Reading a Nanobody Interface, One Mutant at a Time

Target, an AlpA family phage regulatory protein from Pseudomonadota: MKNETELEKYIRPAQLVKERFVPFSAPTLWRKVKDGNFPKPLKINGITAWPLSVIRAWQQQVSGGAEQEAA
Starting binder, a nanobody: QVQLQESGGGLVQAGGSLRLSCAASGRTSSLETMGWFRQAPGKEREFVATILLDLGVAYYTDSVKGRFTISRDNAKNTVYLQMNSLKPDDTAVYYCAAANNLVFNEENESYYDYWGQGTQVTVSS

Predicted complex (target, then binder):
């Protein structure tokens, strides 16, 4: 858990996929955003990015109800 | 289980400001998302703003970006909507909404578990 005074990290779309923050491809990422199944990005000084804390919260929410089954 | 009470509505001239409040009571410890919707006469209710309570991350509909600011005071279980540069088109009943989960499809009303009764905002020209 980050403390209240730490700056938020922002993850750009290419980094989100390339560094495996999500288990799906870039086309699937944008489909999920469009469908409301992944958080919408923010615009930070014109740059599209997600706060890392939002990505972590999404991961927790999908895994918190997740089954312990092989994919 | 959770009750939402809006306040701060009223009549204001175009260009003016209002601050709406929504206080949550009851079993509020599990709330993760709160936000605002509005319904103008003869129109469908539409998303205005939402905030992820623990994260402090806010999302806005395009027509209010730069004019409205949602904020929260988690100690008081209250969210606020600061509305600046008001236009006649902002005239509507404003509803507070809340959810026990993080809502990432923020404009879809079905993801919100609790709703207030609404507060009227009227912007005169």

Residues are numbered sequentially along each chain as shown. Every structure and every binding outcome described here comes from a structure prediction model, not from an experiment.

The site on the target joins two kinds of surface. One is helical, with S53, V54, A57, W58 and Q61. The other is made of loops and a strand, with G36, N37, F38, P39, K40, P41, L42 and P51. Much of it is greasy, but K40 brings a positive charge and Q61 a polar group.

The nanobody covers this site with two loops. From CDR2, L55 touches target S53 and V54, V57 touches L42 and V54, and Y59 lies against K40 and L42. From CDR3, L102 rests on A57 while its backbone hydrogen-bonds to Q61, F104 covers P39 and W58, N105 meets G36, and E106 forms a salt bridge with K40. This starting design is the first baseline. Each mutant is compared with the baseline of its moment and replaces it only if predicted to bind better.

Problem: What happens when two aromatic side chains are altered together, by Y59Q in CDR2 and F104Y in CDR3? In the baseline, Y59 lies on target K40 and L42, and F104 on P39 and W58.

Solution: The pair is disfavored by the calculation, and the baseline stays. Neither new side chain is placed reliably, so its contacts cannot be read. Both substitutions may suit greasy neighbors less well, since glutamine lacks an aromatic ring and tyrosine adds a polar hydroxyl.

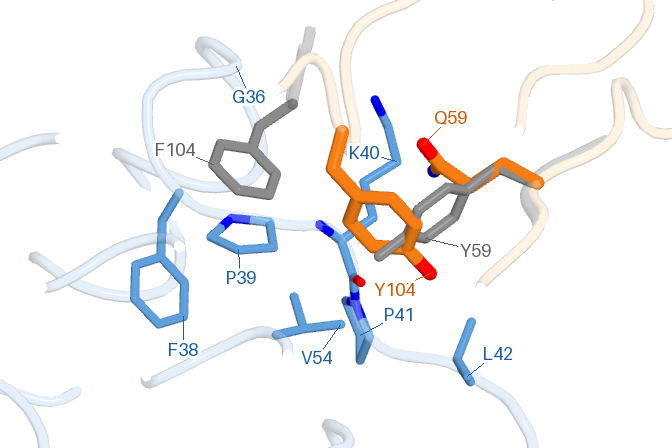
The substitutions F104Y and Y59Q, new side chains in orange and old ones in gray, laid onto the earlier design's pose near target residues P39, K40 and L42 in blue. Here and below, any dashes link polar atoms that lie close in one sampled model; the discussion ignores those that don't recur across predictions.

Problem: Can CDR3 take a larger side chain at one position and a smaller one at another, through L102F and E106A? L102 touches A57 and its backbone bonds to Q61; E106 pairs with the charge of K40.

Solution: This mutant is predicted to weaken binding, so the baseline is unchanged. The model gives no dependable position for F102 or A106. Alanine is probably too short to cover K40 as glutamate did, but the share of each substitution is unknown.

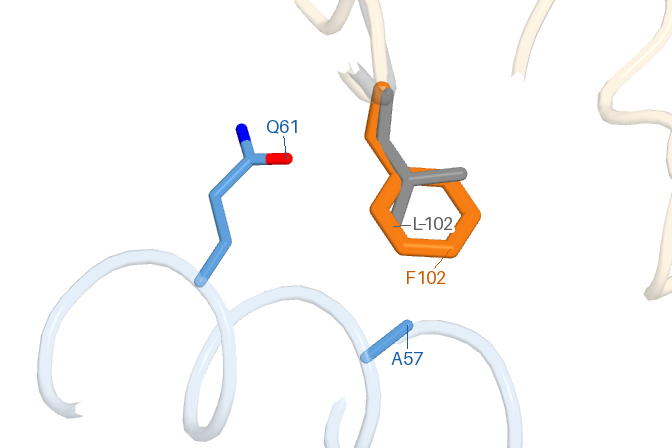
The substitution L102F laid onto the earlier design's pose, with target residues A57 and Q61.

Problem: What do E32K in CDR1 and N101Q in CDR3 do at the edge of the site? Both old residues make only marginal contact with target Q61.

Solution: The predicted effect is positive, and both substitutions are carried forward. The contacts do not explain it: K32 has no lasting contact with the target, Q101 still only grazes Q61, and elsewhere L55 loses S53 while V57 loses L42. In the new baseline, both of those CDR2 residues rest on V54 alone.

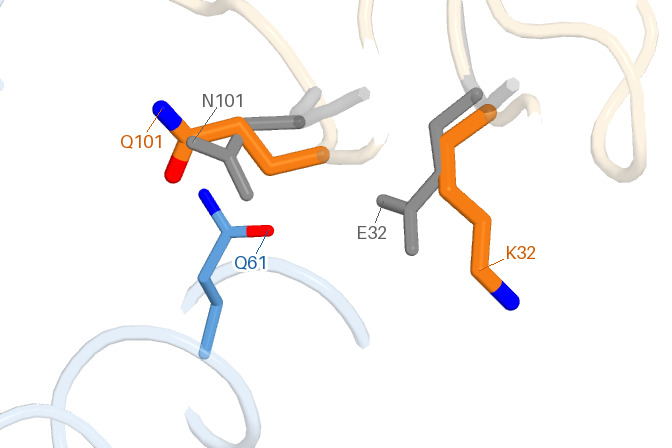
The substitutions N101Q and E32K near target residue Q61.

Problem: Would tryptophan serve at two positions near K40, as Y59W and E106W? Y59 touches K40 and L42, while E106 makes a salt bridge with K40.

Solution: The calculation strongly disfavors the pair, and the baseline holds. Neither tryptophan settles into a trustworthy position. Two bulky side chains are perhaps more than this small area can hold, though the result does not say which one matters more.

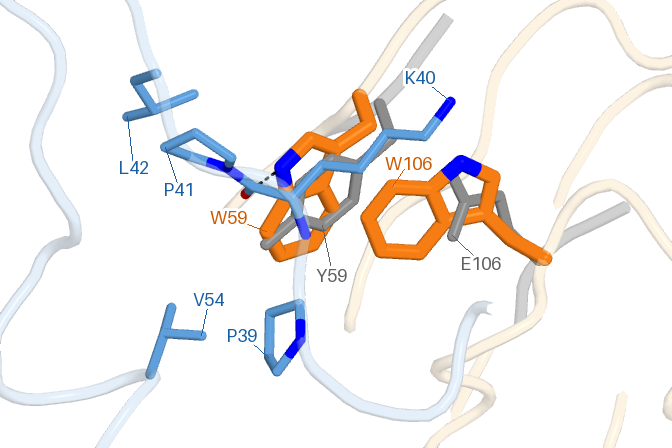
The substitutions Y59W and E106W near target residues P39, K40 and L42.

Problem: Can tyrosine replace both a phenylalanine and an acid in CDR3, through F104Y and E107Y? F104 covers P39 and W58, and E107 forms a salt bridge with K40 in this baseline.

Solution: Binding is predicted to weaken greatly, and the baseline remains. The new contacts cannot be resolved. E107Y removes a negative charge facing a lysine, a plausible part of the loss, but F104Y changes at the same time.

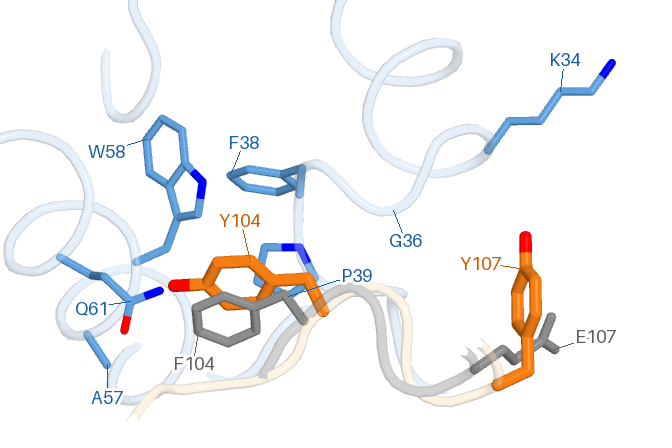
The substitutions F104Y and E107Y near target residues P39, A57 and W58.

Problem: How does CDR3 respond to L102P and N105D? L102 meets A57 and bonds to Q61 through its backbone; N105 touches G36.

Solution: The predicted effect is strongly negative, so neither substitution is kept. No firm contacts are predicted for either new residue. Proline has no backbone NH and is rigid, which may disturb the loop, while the effect of the added acid cannot be separated out.

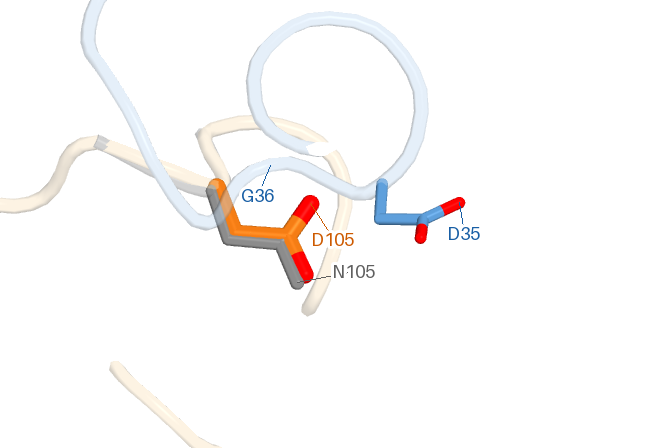
The substitution N105D laid onto the earlier design's pose, with target residues D35 and G36.

Problem: Are two histidines acceptable where CDR3 has greasy side chains, as L102H and F104H? L102 rests on A57, with its backbone bonded to Q61, and F104 covers P39 and W58.

Solution: Far from helping, the pair is heavily disfavored by the calculation. The baseline is retained, and the histidines have no clear predicted placement. Histidine is more polar than either residue it replaces, a likely handicap on this greasy surface.

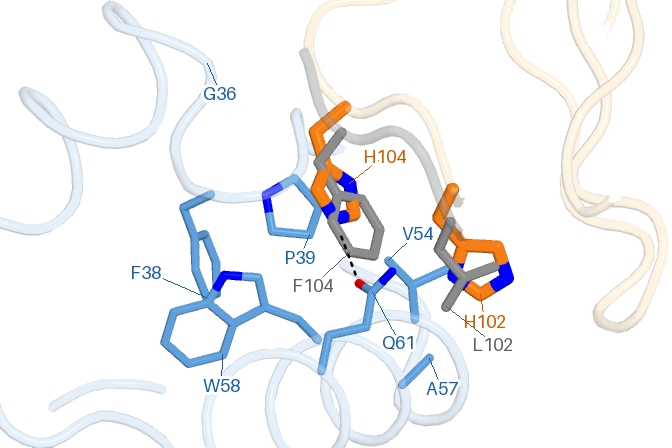
The substitutions F104H and L102H near target residues P39, A57 and W58.

Problem: What if arginine takes the place of two leucines, by L55R in CDR2 and L102R in CDR3? L55 touches V54; L102 touches A57 and makes its backbone bond to Q61.

Solution: A large loss of binding is predicted, and the baseline does not change. The model cannot settle where the arginines go. Long, charged side chains probably fit poorly against V54 and A57, although the two positions were not tested apart.

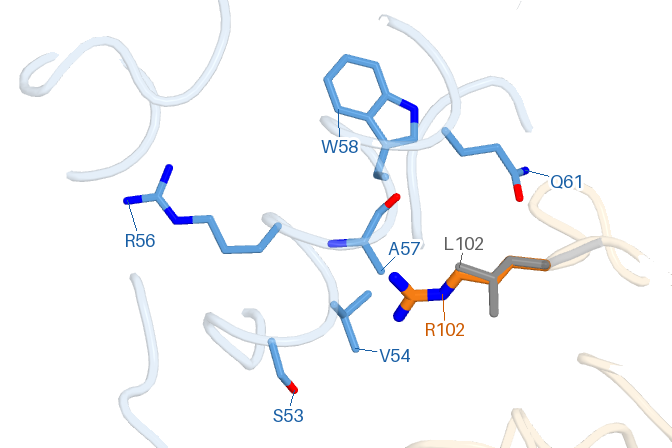
The substitution L102R laid onto the earlier design's pose, with target residues V54, A57 and Q61.

Problem: Can bulk be moved between neighbors in CDR2, with L55F enlarging one side chain and V57A shrinking the other? Both old residues touch V54.

Solution: The calculation rejects this exchange by a wide margin, leaving the baseline in place. Contacts for F55 and A57 of the binder remain uncertain. One side chain may be too large and the other too small for this patch, but the pair does not show which matters.

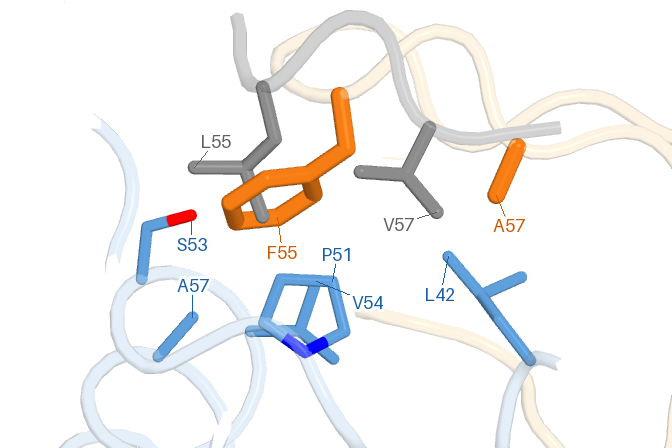
The substitutions L55F and V57A near target residues L42, S53 and V54.

Problem: Does a larger side chain in CDR2 and a charged one in CDR3 extend the interface, through V57F and N105K? V57 touches V54, and N105 touches G36.

Solution: The mutant is disfavored, despite reaching more of the target, and the baseline stands. F57 now touches K2, E8, L42, P51 and V54, while K105 meets D35 as well as G36. These contacts do not explain the loss; they show only that a wider reach need not mean stronger predicted binding.

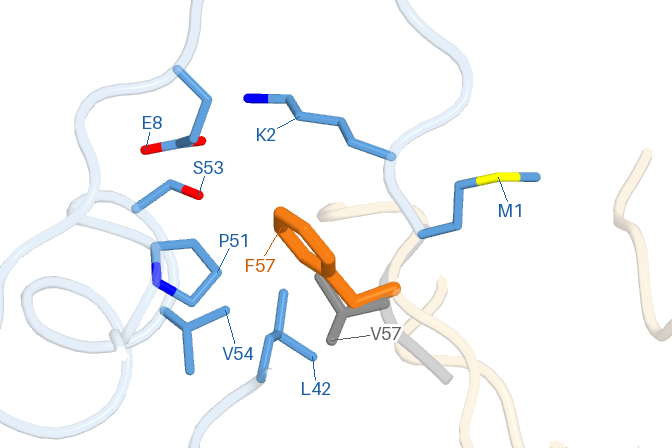
The substitution V57F near target residues K2, E8, L42, P51 and V54.

Problem: What does removing a single methyl group do in CDR2, through A58G? A58 makes only slight contact with L42.

Solution: Binding is predicted to strengthen, and A58G joins the baseline. G58 itself still only brushes L42, but nearby L55 regains S53 and V57 regains L42. The smaller, more flexible glycine may let its neighbors settle better.

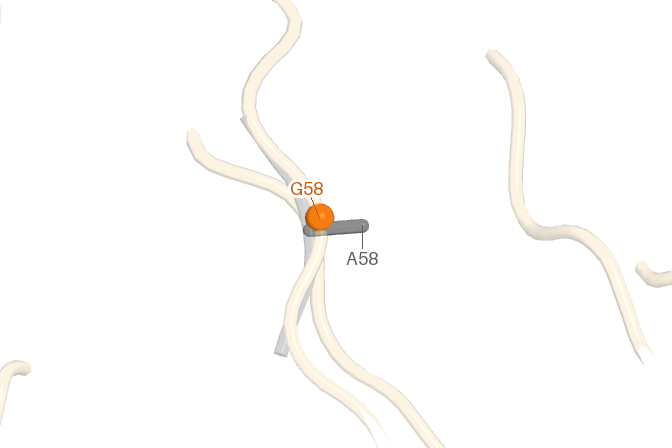
The substitution A58G, with no target residue close enough to be drawn.

Problem: Can Y59F and L102D be combined? Y59 lies on K40 and L42; L102 now touches both A57 and Q61, and keeps its backbone bond to Q61.

Solution: The answer from the calculation is strongly negative, and the baseline is kept. Neither new side chain has a reliable pose. A charged aspartate is a poor match for A57, which may contribute, but the loss of the tyrosine hydroxyl cannot be excluded.

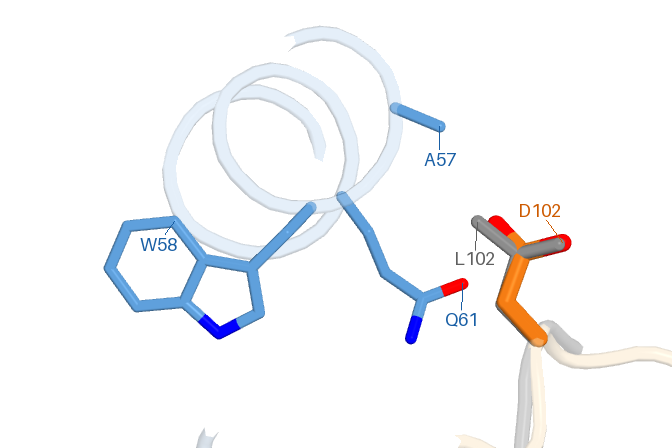
The substitution L102D laid onto the earlier design's pose, with target residues A57 and Q61.

Problem: What does L102Q do on its own? The old leucine touches A57 and Q61, and its backbone bonds to Q61.

Solution: L102Q is predicted to weaken binding, so leucine remains in the baseline. Yet Q102 keeps the same contacts, including the backbone bond. The likely difference is polarity: glutamine pays more than leucine to be buried beside A57.

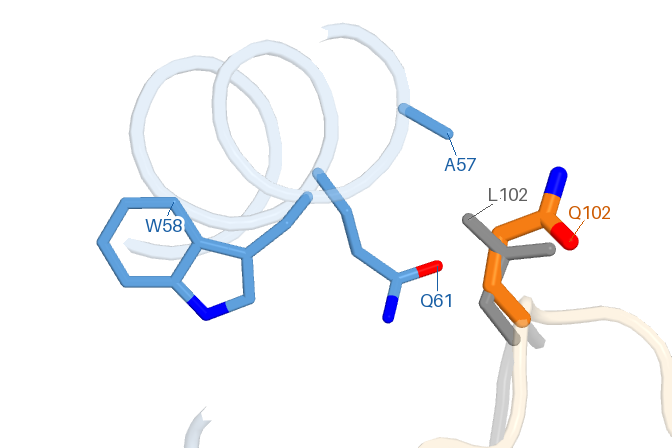
The substitution L102Q near target residues A57 and Q61.

Problem: Do two phenylalanines suit the helical side of the site, as L55F and L102F? L55 touches S53 and V54; L102 touches A57 and Q61, with a backbone bond to Q61.

Solution: The pair is predicted to weaken binding severely, and the baseline is unaltered. Where the rings would lie is unclear. Phenylalanine is greasy, like leucine, so size and shape are the likelier trouble, at one position or both.

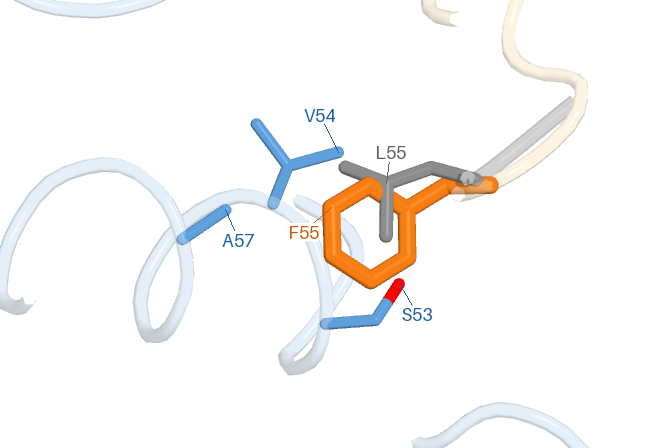
The substitution L55F laid onto the earlier design's pose, with target residues S53, V54 and A57.

Problem: Does Y111K matter, far along CDR3, where the tyrosine has no lasting contact with the target?

Solution: It does, and the predicted effect is negative, so the baseline keeps Y111. Lysine makes no lasting contact either. Nothing in the contacts accounts for the change.

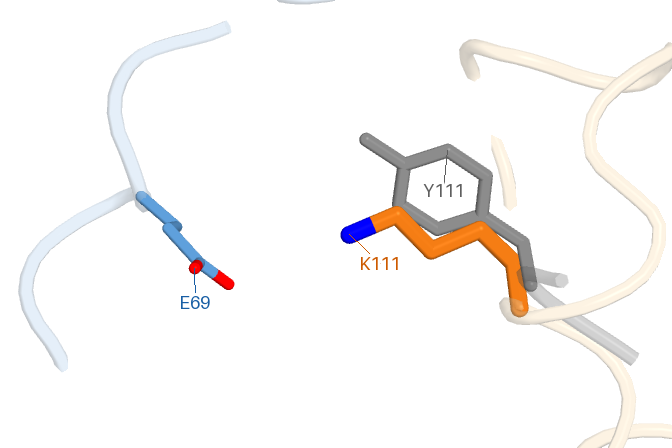
The substitution Y111K near target residue E69.

Problem: What follows from L52Y in CDR2 together with E106I in CDR3? L52 has only a slight contact with V54, while E106 touches K40 and forms a salt bridge with it.

Solution: The calculation favors this mutant, and both substitutions enter the baseline. Y52 now rests firmly on V54, and I106 still covers K40 without the salt bridge. V57 also gains P51, and the side chain of Y59 hydrogen-bonds to the backbone of K40. The added contacts may outweigh the lost charge pairing, though neither substitution can be credited alone.

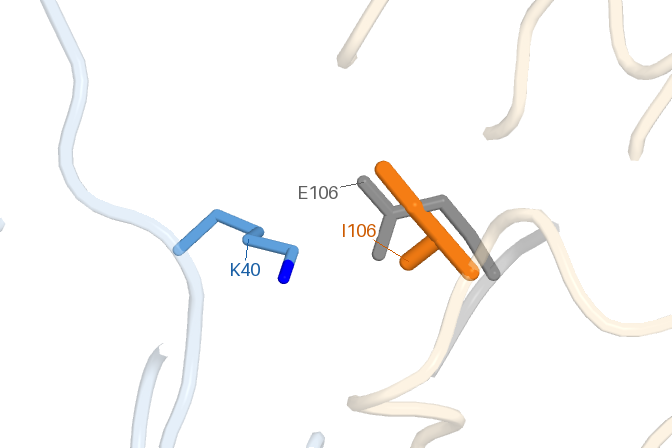
The substitution E106I near target residue K40.

Problem: How does L55V fare when Y111K is introduced with it? L55 touches S53 and V54, and Y111 has no lasting contact with the target.

Solution: Together they are predicted to strengthen binding, and both are carried forward. V55 keeps S53 but gives up V54, K111 stays clear of the target, and N105 loses G36. With contacts lost and none reported gained, the improvement is unexplained.

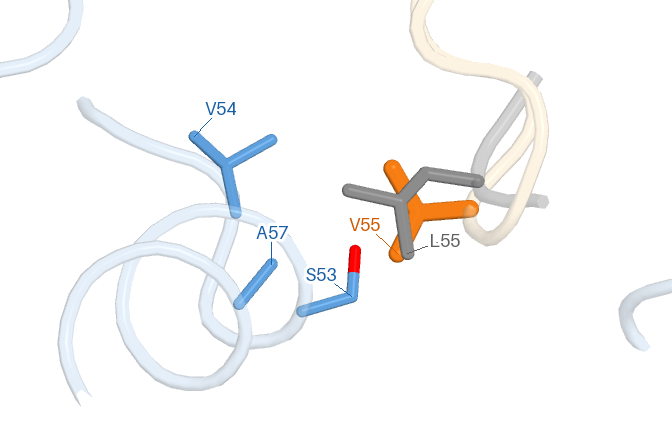
The substitution L55V near target residues S53, V54 and A57.

The last baseline is the overall best, and the calculation favors it by a large margin over the starting design. It carries E32K, L52Y, L55V, A58G, N101Q, E106I and Y111K.

Final binder: QVQLQESGGGLVQAGGSLRLSCAASGRTSSLKTMGWFRQAPGKEREFVATIYLDVGVGYYTDSVKGRFTISRDNAKNTVYLQMNSLKPDDTAVYYCAAANQLVFNIENESKYDYWGQGTQVTVSS

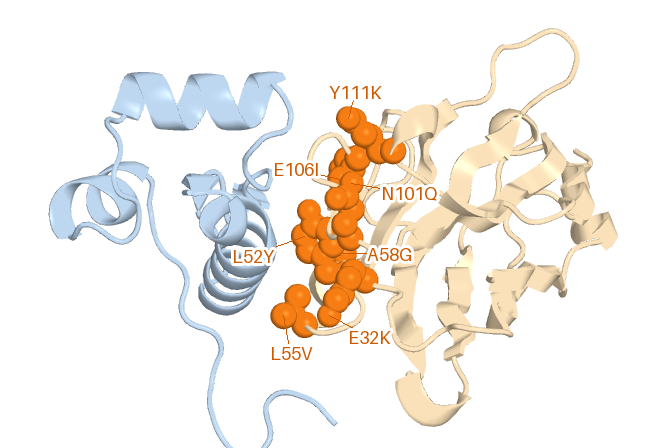
The whole final complex, with the target in pale blue, the binder in pale orange, and the side chains that differ from the start as orange spheres.

What does this target want from a binder? The predictions favor a compact, mostly greasy surface. At 102, leucine outlasts every replacement tried: polar, charged, aromatic or rigid. Only glutamine was tested there alone, and it shows that keeping the contacts is not enough. At 104, phenylalanine spans G36, N37, F38, P39 and W58 in the final model. Tyrosine and histidine both fared worse there, but always with a second substitution.

In CDR2, the predictions favor modest greasy side chains at 55 and 57, facing S53, V54, L42 and P51. Arginine or phenylalanine at 55, and alanine or phenylalanine at 57, appear only in disfavored pairs. Tyrosine suits 52, where it covers V54, and 59, where it meets L42 and K40, again with evidence from pairs. Glycine at 58 has clearer support, having been tested alone.

K40 can be met by an acid, but the salt bridge from 106 is not essential in the model: isoleucine there belongs to a favored pair, whereas alanine and tryptophan belong to disfavored ones. Away from the main contacts, certainty fades. The gain with K32 and Q101 has no visible cause, and K111 is disfavored alone yet favored beside V55. The predictions favor avoiding charge or excess bulk against the helical patch, and not judging a design by its number of contacts alone.